# A nanobody against a Caenorhabditis SAM domain-containing protein

The target was a SAM domain-containing protein from Caenorhabditis: MDQPQLHKPREPLKVGPRGGKVYTPPGKGMDIRKWNKEDVDMWMTCFLRPDMYPNTYLATTKQQIDGETLYWMVKEPQKDIHQVLQIPFLSYRVMMRNAAAVINKHTEVTFQKNWAKFRARRNRST

The starting nanobody, numbered sequentially along its chain, was: DVQLQESGGGLVQAGGSLRLSCAASGSTSSIFLMGWWRQAPGKEREFVARIFVDGTTRLADSVKGRFTISIDSAENTLALQMNRLKPEDTAVYYCFARSNGQYWGQGTQVTVSS

The two are predicted to dock like this:
Amino acid sequence: MDQPQLHKPREPLKVGPRGGKVYTPPGKGMDIRKWNKEDVDMWMTCFLRPDMYPNTYLATTKQQIDGETLYWMVKEPQKDIHQVLQIPFLSYRVMMRNAAAVINKHTEVTFQKNWAKFRARRNRST
Amino acid sequence: DVQLQESGGGLVQAGGSLRLSCAASGSTSSIFLMGWWRQAPGKEREFVARIFVDGTTRLADSVKGRFTISIDSAENTLALQMNRLKPEDTAVYYCFARSNGQYWGQGTQVTVSS
């Protein structure tokens, strides 16, 4: 099987106020650990389109990677983990890049929410 | 840009059937997948079924054997045939389409009474 030629998927991005763009599954937020395997599969269509990369997409979705596994792949990366997971290296590369972006954005948004709550409590007591 | 309009929702007794339809209009030629998600009160929106442009389908485990998804590409109409409905199928059902963007319908209520 010939390996498909690498190119960046051309998908419309969700655009935040500061230009920080991430892909999320339909109907889900940025907490990757809450994504089930169907969410991960749909998330991948944003950057690994099944009509452009049918064999790579199928080989990856066959492994039924869920959000918890994806989260720990990013947080505790291990050499050659894509071989252990039996997914194409191309899928691994784009999944890691896009998952890291979601995790970083989620951390940023969570921090901003906690800070706003802290300020609101201080203002309420005055 | 793509516009999606659901129809066919309603009230049905347990064991009954409903057929949902979703009409797609606008820039539909680049759509490569369509599907159905649903959201019950107090729950997150969840996957029900999807179909790729090559005709391959997938259904959630909870609906396999009971639901069938199909598309009429000439009419750009997506259908969900729902048989042997259970009260647990009660939800708002959303049509979804993916191309260069993602698009949702406004949803149609399905209520299954015991």

All structures and effects of sequence changes described here were predicted by computation, not measured.

Step 1. F52V/V53T/R58K altered the binder's CDR2, where Phe52 lay against target Pro50 and Tyr57, Val53 had no stable contact, and Arg58 formed salt bridges with target Glu38 and Asp41. The modelled interaction got stronger, and this design became the incumbent. In a shifted pose, Val52 kept Pro50, Thr53 grazed target Asp51, and Lys58 kept Asp41. Binder Phe32 left target Thr45, but binder Arg50 gained a salt bridge to Asp41 and a hydrogen bond to Tyr57, which may explain the improvement.

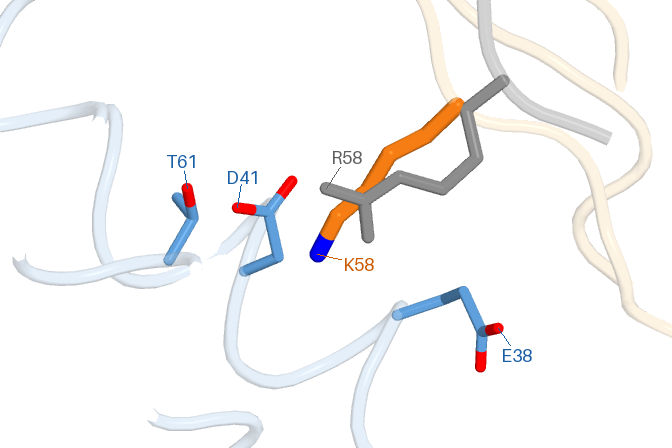
R58K near target Glu38, Asp41 and Thr61, with the old side chain in gray, the new in orange and target residues in blue. Dashes in these pictures mark polar contacts in a single prediction; a bond that most other predictions lack is treated as absent in the text.

Step 2. F32Y added a hydroxyl to a CDR1 ring that rested on target Arg49, Pro50 and Asp51. The computed effect was neutral, and the incumbent stayed. Tyr32 kept those neighbors and hydrogen-bonded to the target's Thr45 backbone, while binder Phe96 lost target Met42. Gain and loss may have cancelled.

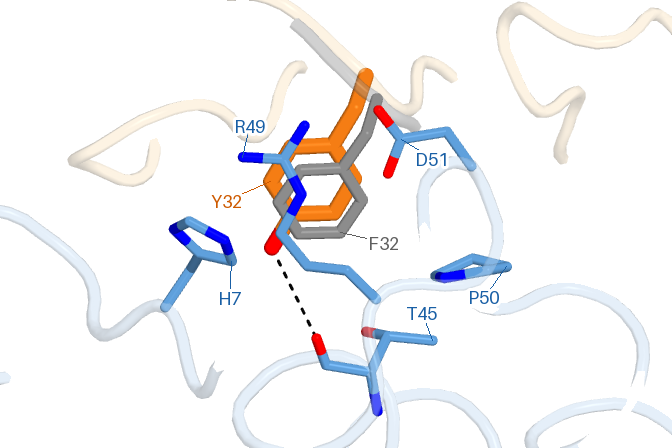
F32Y with target His7, Thr45, Arg49, Pro50 and Asp51.

Step 3. R50Y/F96S replaced the CDR2 arginine bonded to target Asp41 and Tyr57, and the CDR3 ring touching target Pro26 and Met42. The pair was computed to be unfavorable and was dropped. No reliable binding geometry emerged. Losing either the charge pair or the nonpolar cover could have been responsible.

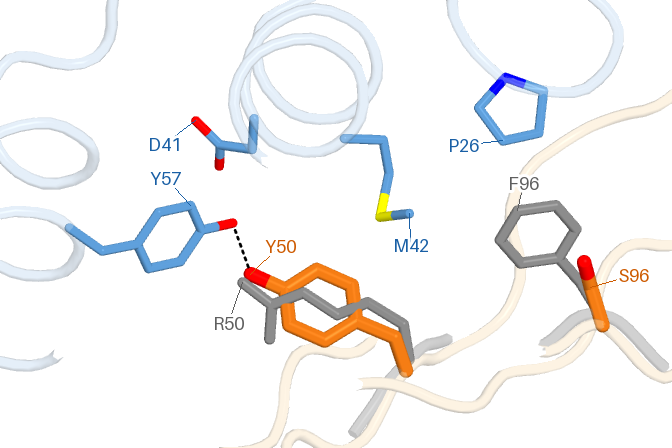
R50Y/F96S with target Pro26, Asp41, Met42 and Tyr57.

Step 4. R98L changed a CDR3 arginine that hydrogen-bonded to target Thr45 and the backbone of Met42. The modelled interaction became much weaker, and the complex could no longer be placed with confidence. Arg98 was retained. Its long reach and hydrogen-bond donors, both lacking in leucine, probably anchored the loop to this target helix.

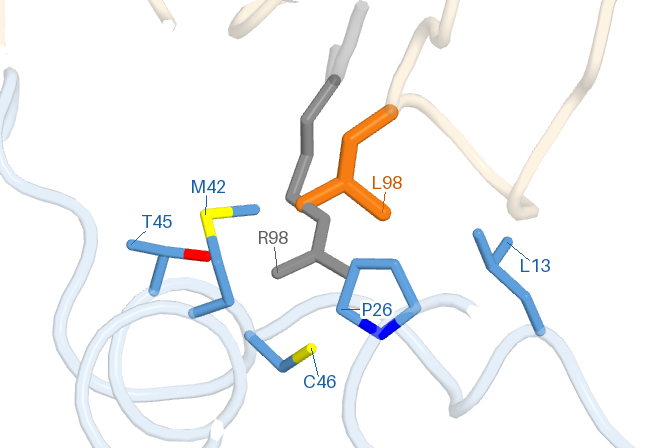
R98L with target Leu13, Pro26, Met42, Thr45 and Cys46.

Step 5. L33N/T53E replaced CDR1 Leu33, which touched target Met42, and CDR2 Thr53, which grazed target Asp51. The combination was computed to be strongly unfavorable and was discarded. With the pose uncertain, two explanations remained plausible: asparagine was a poor partner for the nonpolar methionine, or glutamate was repelled by Asp51.

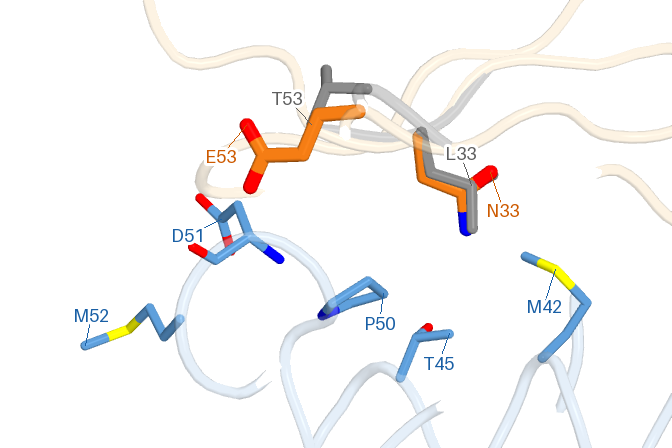
L33N/T53E laid onto the earlier pose, with target Met42, Thr45, Pro50, Asp51 and Met52.

Step 6. L33Q/R98H/Y103L changed the leucine on target Met42, the arginine bonded to Met42 and Thr45, and a CDR3 tyrosine that brushed target Pro9. The modelled interaction weakened sharply, so the incumbent stood. No dependable arrangement was found. Histidine is polar but probably too short to stand in for Arg98, although the other replacements may also have hurt.

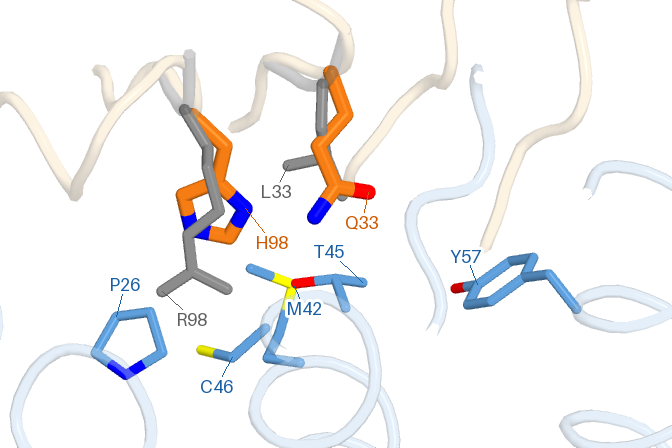
L33Q/R98H laid onto the earlier pose, with target Pro26, Met42, Thr45, Cys46 and Tyr57.

Step 7. K58R restored the original residue where lysine formed a salt bridge with target Asp41. This was computed to be favorable and was carried forward. Arg58 kept the bridge, lay against Asp41 and added a hydrogen bond to target Thr61. Its broad guanidinium group apparently served both partners better than a single amine could, suggesting that the gain in step 1 had come from position 52 or 53.

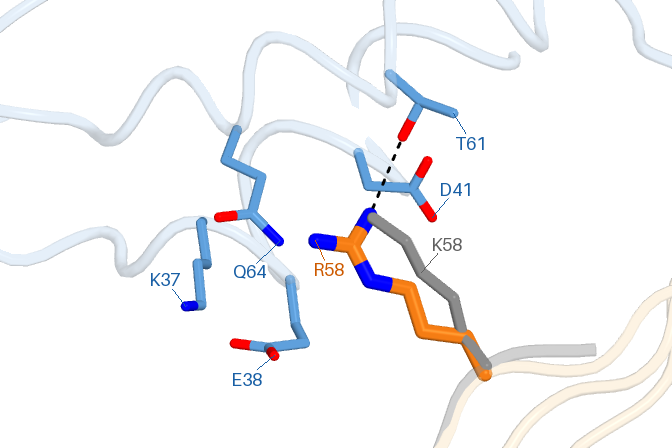
K58R with target Lys37, Glu38, Asp41, Thr61 and Gln64.

Step 8. L33W/V52G/N100W replaced binder residues touching target Met42, Pro50 and, lightly, Arg49, respectively. The modelled interaction was far weaker, and the variant was set aside. Its placement was unreliable. The tryptophans may have crowded the interface, or glycine may have left Pro50 uncovered.

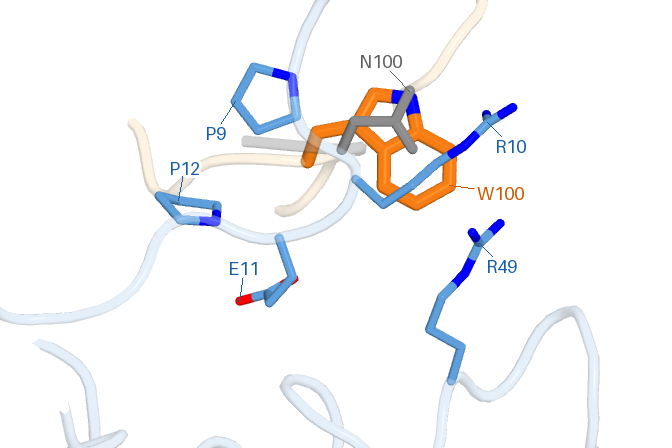
N100W with target Pro9, Arg10, Glu11, Pro12 and Arg49.

Step 9. T53K/F96L changed the threonine grazing target Asp51 and the phenylalanine that now touched only target Pro26. The modelled interaction strengthened, giving a new incumbent. Lys53 still only skimmed Asp51, Leu96 kept Pro26, and binder Arg98 settled against target Met42. A positive charge near Asp51 may have helped, but no salt bridge appeared and neither replacement was tested alone.

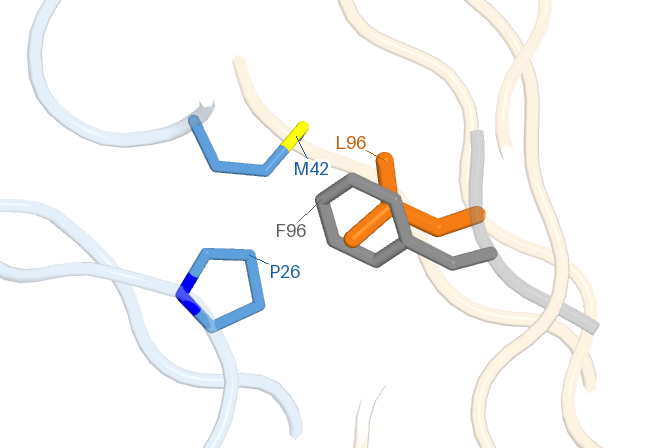
F96L with target Pro26 and Met42.

Step 10. S30N/F32Y/S99M replaced two serines, in CDR1 and CDR3, that brushed target Arg49, along with the ring on Arg49, Pro50 and Asp51. The set was computed to be highly unfavorable and was not kept. The pose moved, Tyr32 lost Pro50, and neither Asn30 nor Met99 found a stable partner. Since F32Y alone had been neutral earlier, the serine replacements or the combination were the likelier cause.

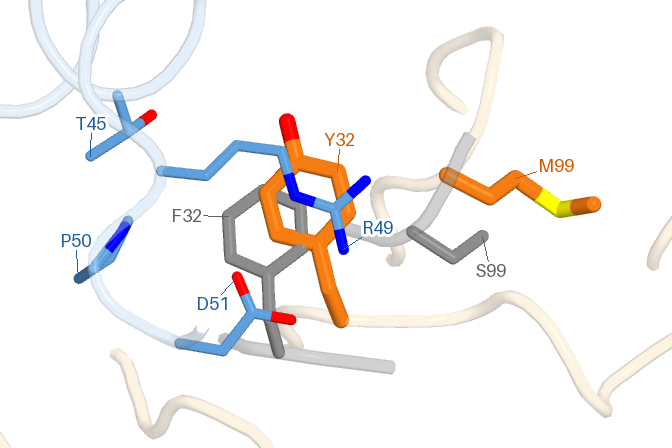
F32Y/S99M with target Thr45, Arg49, Pro50 and Asp51.

Step 11. S30G/V52L/L96F changed the serine near target Arg49, the valine on target Pro50 and the leucine on target Pro26. The computed effect was favorable, and all three were adopted. Gly30 made no lasting contact, Leu52 kept Pro50, and Phe96 reached both Pro26 and Met42. Binder framework Phe47 also gained Met42, while Arg98 no longer leaned on it. Fuller nonpolar enclosure of this methionine may have supplied the benefit.

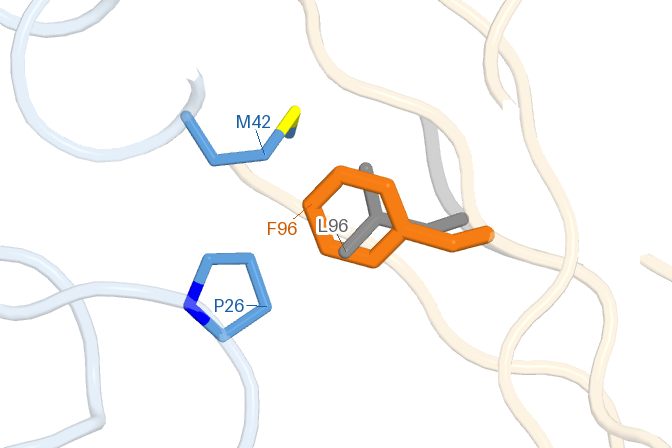
L96F with target Pro26 and Met42.

Step 12. L33S/R50E/R58I replaced the leucine on target Met42 and Thr45 and both arginines paired with target Asp41. Arg50 also contacted target Met42 and Tyr57, and Arg58 target Thr61. The modelled interaction got much weaker, and the incumbent remained. No trustworthy pose resulted, plausibly because Asp41 lost its positive partners and faced a glutamate instead.

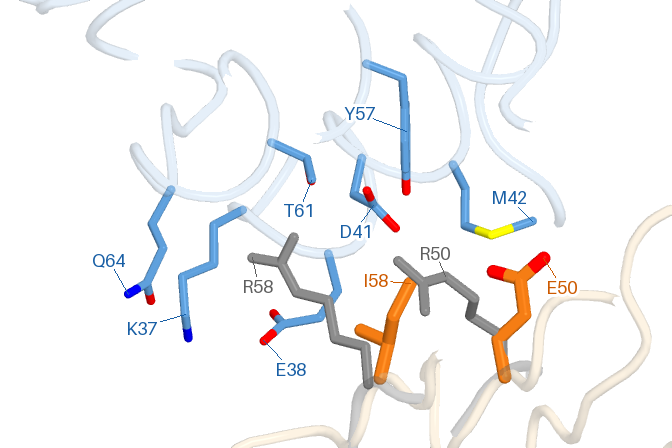
R50E/R58I laid onto the earlier pose, with target Lys37, Glu38, Asp41, Met42, Tyr57, Thr61 and Gln64.

Step 13. R50N/R58V/R98Y exchanged the arginines on target Asp41 and the one bonded to target Met42 and Thr45. This was computed to be very unfavorable and was rejected. The binding geometry was unresolved. Asparagine and tyrosine can form hydrogen bonds, but probably could not reproduce the arginines' charge and geometry.

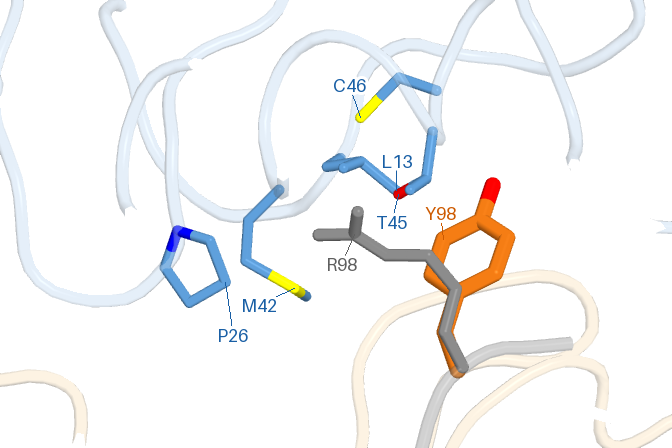
R98Y laid onto the earlier pose, with target Leu13, Pro26, Met42, Thr45 and Cys46.

Step 14. L33F/R58S/L59I changed the leucine on target Met42 and Thr45, the arginine on target Asp41 and Thr61, and a CDR2 leucine grazing target Glu38. The modelled interaction fell off steeply, leaving the incumbent in place. In a displaced pose, Phe33 touched Thr45 and target Tyr57 instead of Met42, while Ser58 and Ile59 held nothing. Binder Phe47 and Arg98 lost their contacts with Met42, and binder Asp61 lost a salt bridge to target Lys37. The larger ring or the missing arginine may have unseated the nanobody.

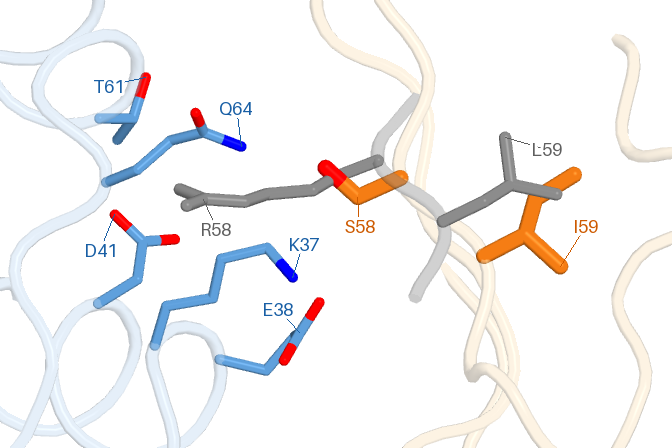
R58S/L59I with target Lys37, Glu38, Asp41, Thr61 and Gln64.

Step 15. N100D/Q102F altered CDR3, where Asn100 lightly touched target Arg10 and Arg49 and Gln102 had no regular partner. The pair was computed to be unfavorable and was not adopted. Asp100 formed a salt bridge with Arg49, Phe102 met target Pro12 and Cys46, and binder Arg58 and Trp104 also gained contacts. However, binder Leu33 lost target Thr45, Phe47 lost target Met42, and Arg98 lost its bond to the Met42 backbone. Gains at the edge apparently did not repay losses at the center.

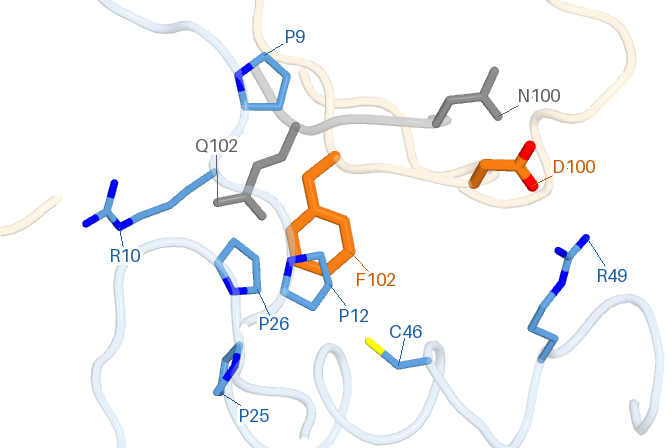
N100D/Q102F with target Pro9, Arg10, Pro12, Pro25, Pro26, Cys46 and Arg49.

Step 16. F32L/F96W/R98I replaced the ring on target Arg49, Pro50 and Asp51, the ring on target Pro26 and Met42, and the arginine bonded to Met42 and Thr45. The modelled interaction became far weaker, with no credible pose, and the variant was dropped. Isoleucine cannot make the side-chain hydrogen bonds of Arg98, whose loss may have been enough by itself.

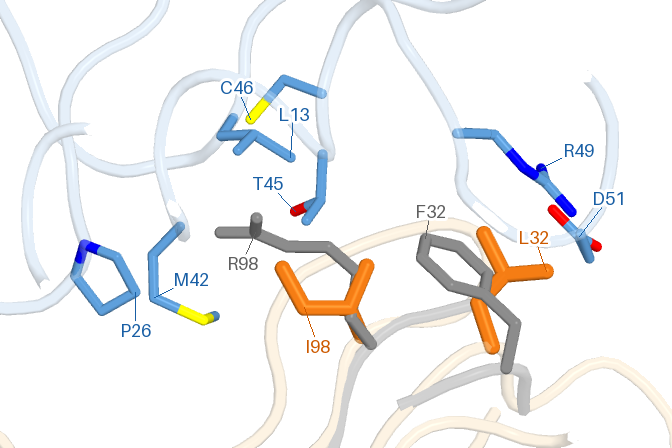
F32L/R98I laid onto the earlier pose, with target Leu13, Pro26, Met42, Thr45, Cys46, Arg49 and Asp51.

Step 17. L52W/R98T changed the leucine on target Pro50 and the arginine bonded to target Met42 and Thr45. The computed effect was strongly unfavorable, and the incumbent held. The complex had no well-defined arrangement. Threonine was probably too short to reach the arginine's partners, which left the effect of Trp52 unclear.

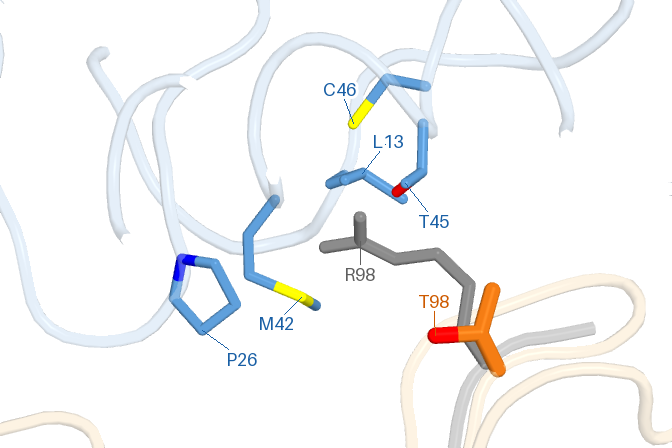
R98T laid onto the earlier pose, with target Leu13, Pro26, Met42, Thr45 and Cys46.

The best design was the incumbent from step 11, which differed from the start by S30G/F52L/V53K. Its interface was confidently predicted, and its modelled interaction was much stronger than that of the starting nanobody. Its sequence was: DVQLQESGGGLVQAGGSLRLSCAASGSTSGIFLMGWWRQAPGKEREFVARILKDGTTRLADSVKGRFTISIDSAENTLALQMNRLKPEDTAVYYCFARSNGQYWGQGTQVTVSS

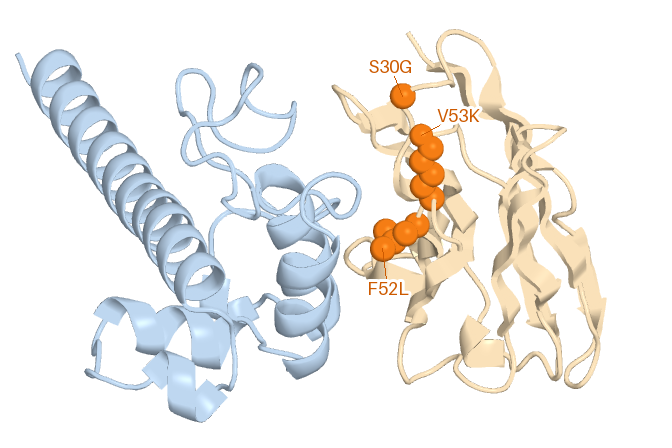
The final complex, with the target in pale blue, the binder in pale orange and side chains that differ from the start as orange spheres.

Against this target, the predictions favored arginine at binder positions 98, 58 and 50. Arg98 hydrogen-bonded to target Thr45 and the Met42 backbone, while Arg50 and Arg58 paired with target Asp41 and reached Tyr57 and Thr61, respectively. Single replacements supported Arg98 and Arg58, whereas Arg50 was changed only alongside other residues.

The predictions also favored nonpolar side chains around target Met42 and Pro26, supplied by binder Leu33, Trp37, Phe47, Phe96 and Trp104, with leucine also workable at 96. Target Pro50 was suited by phenylalanine or tyrosine at binder position 32 and leucine or valine at 52. Binder Glu44 and Asp61 added salt bridges to target Lys28 and Lys37, though neither was varied.

The predictions argued against removing these arginines, against making Leu33 polar or bulkier (tested only in combinations), and against adding peripheral contacts that loosened the binder's hold on target Met42 and Thr45.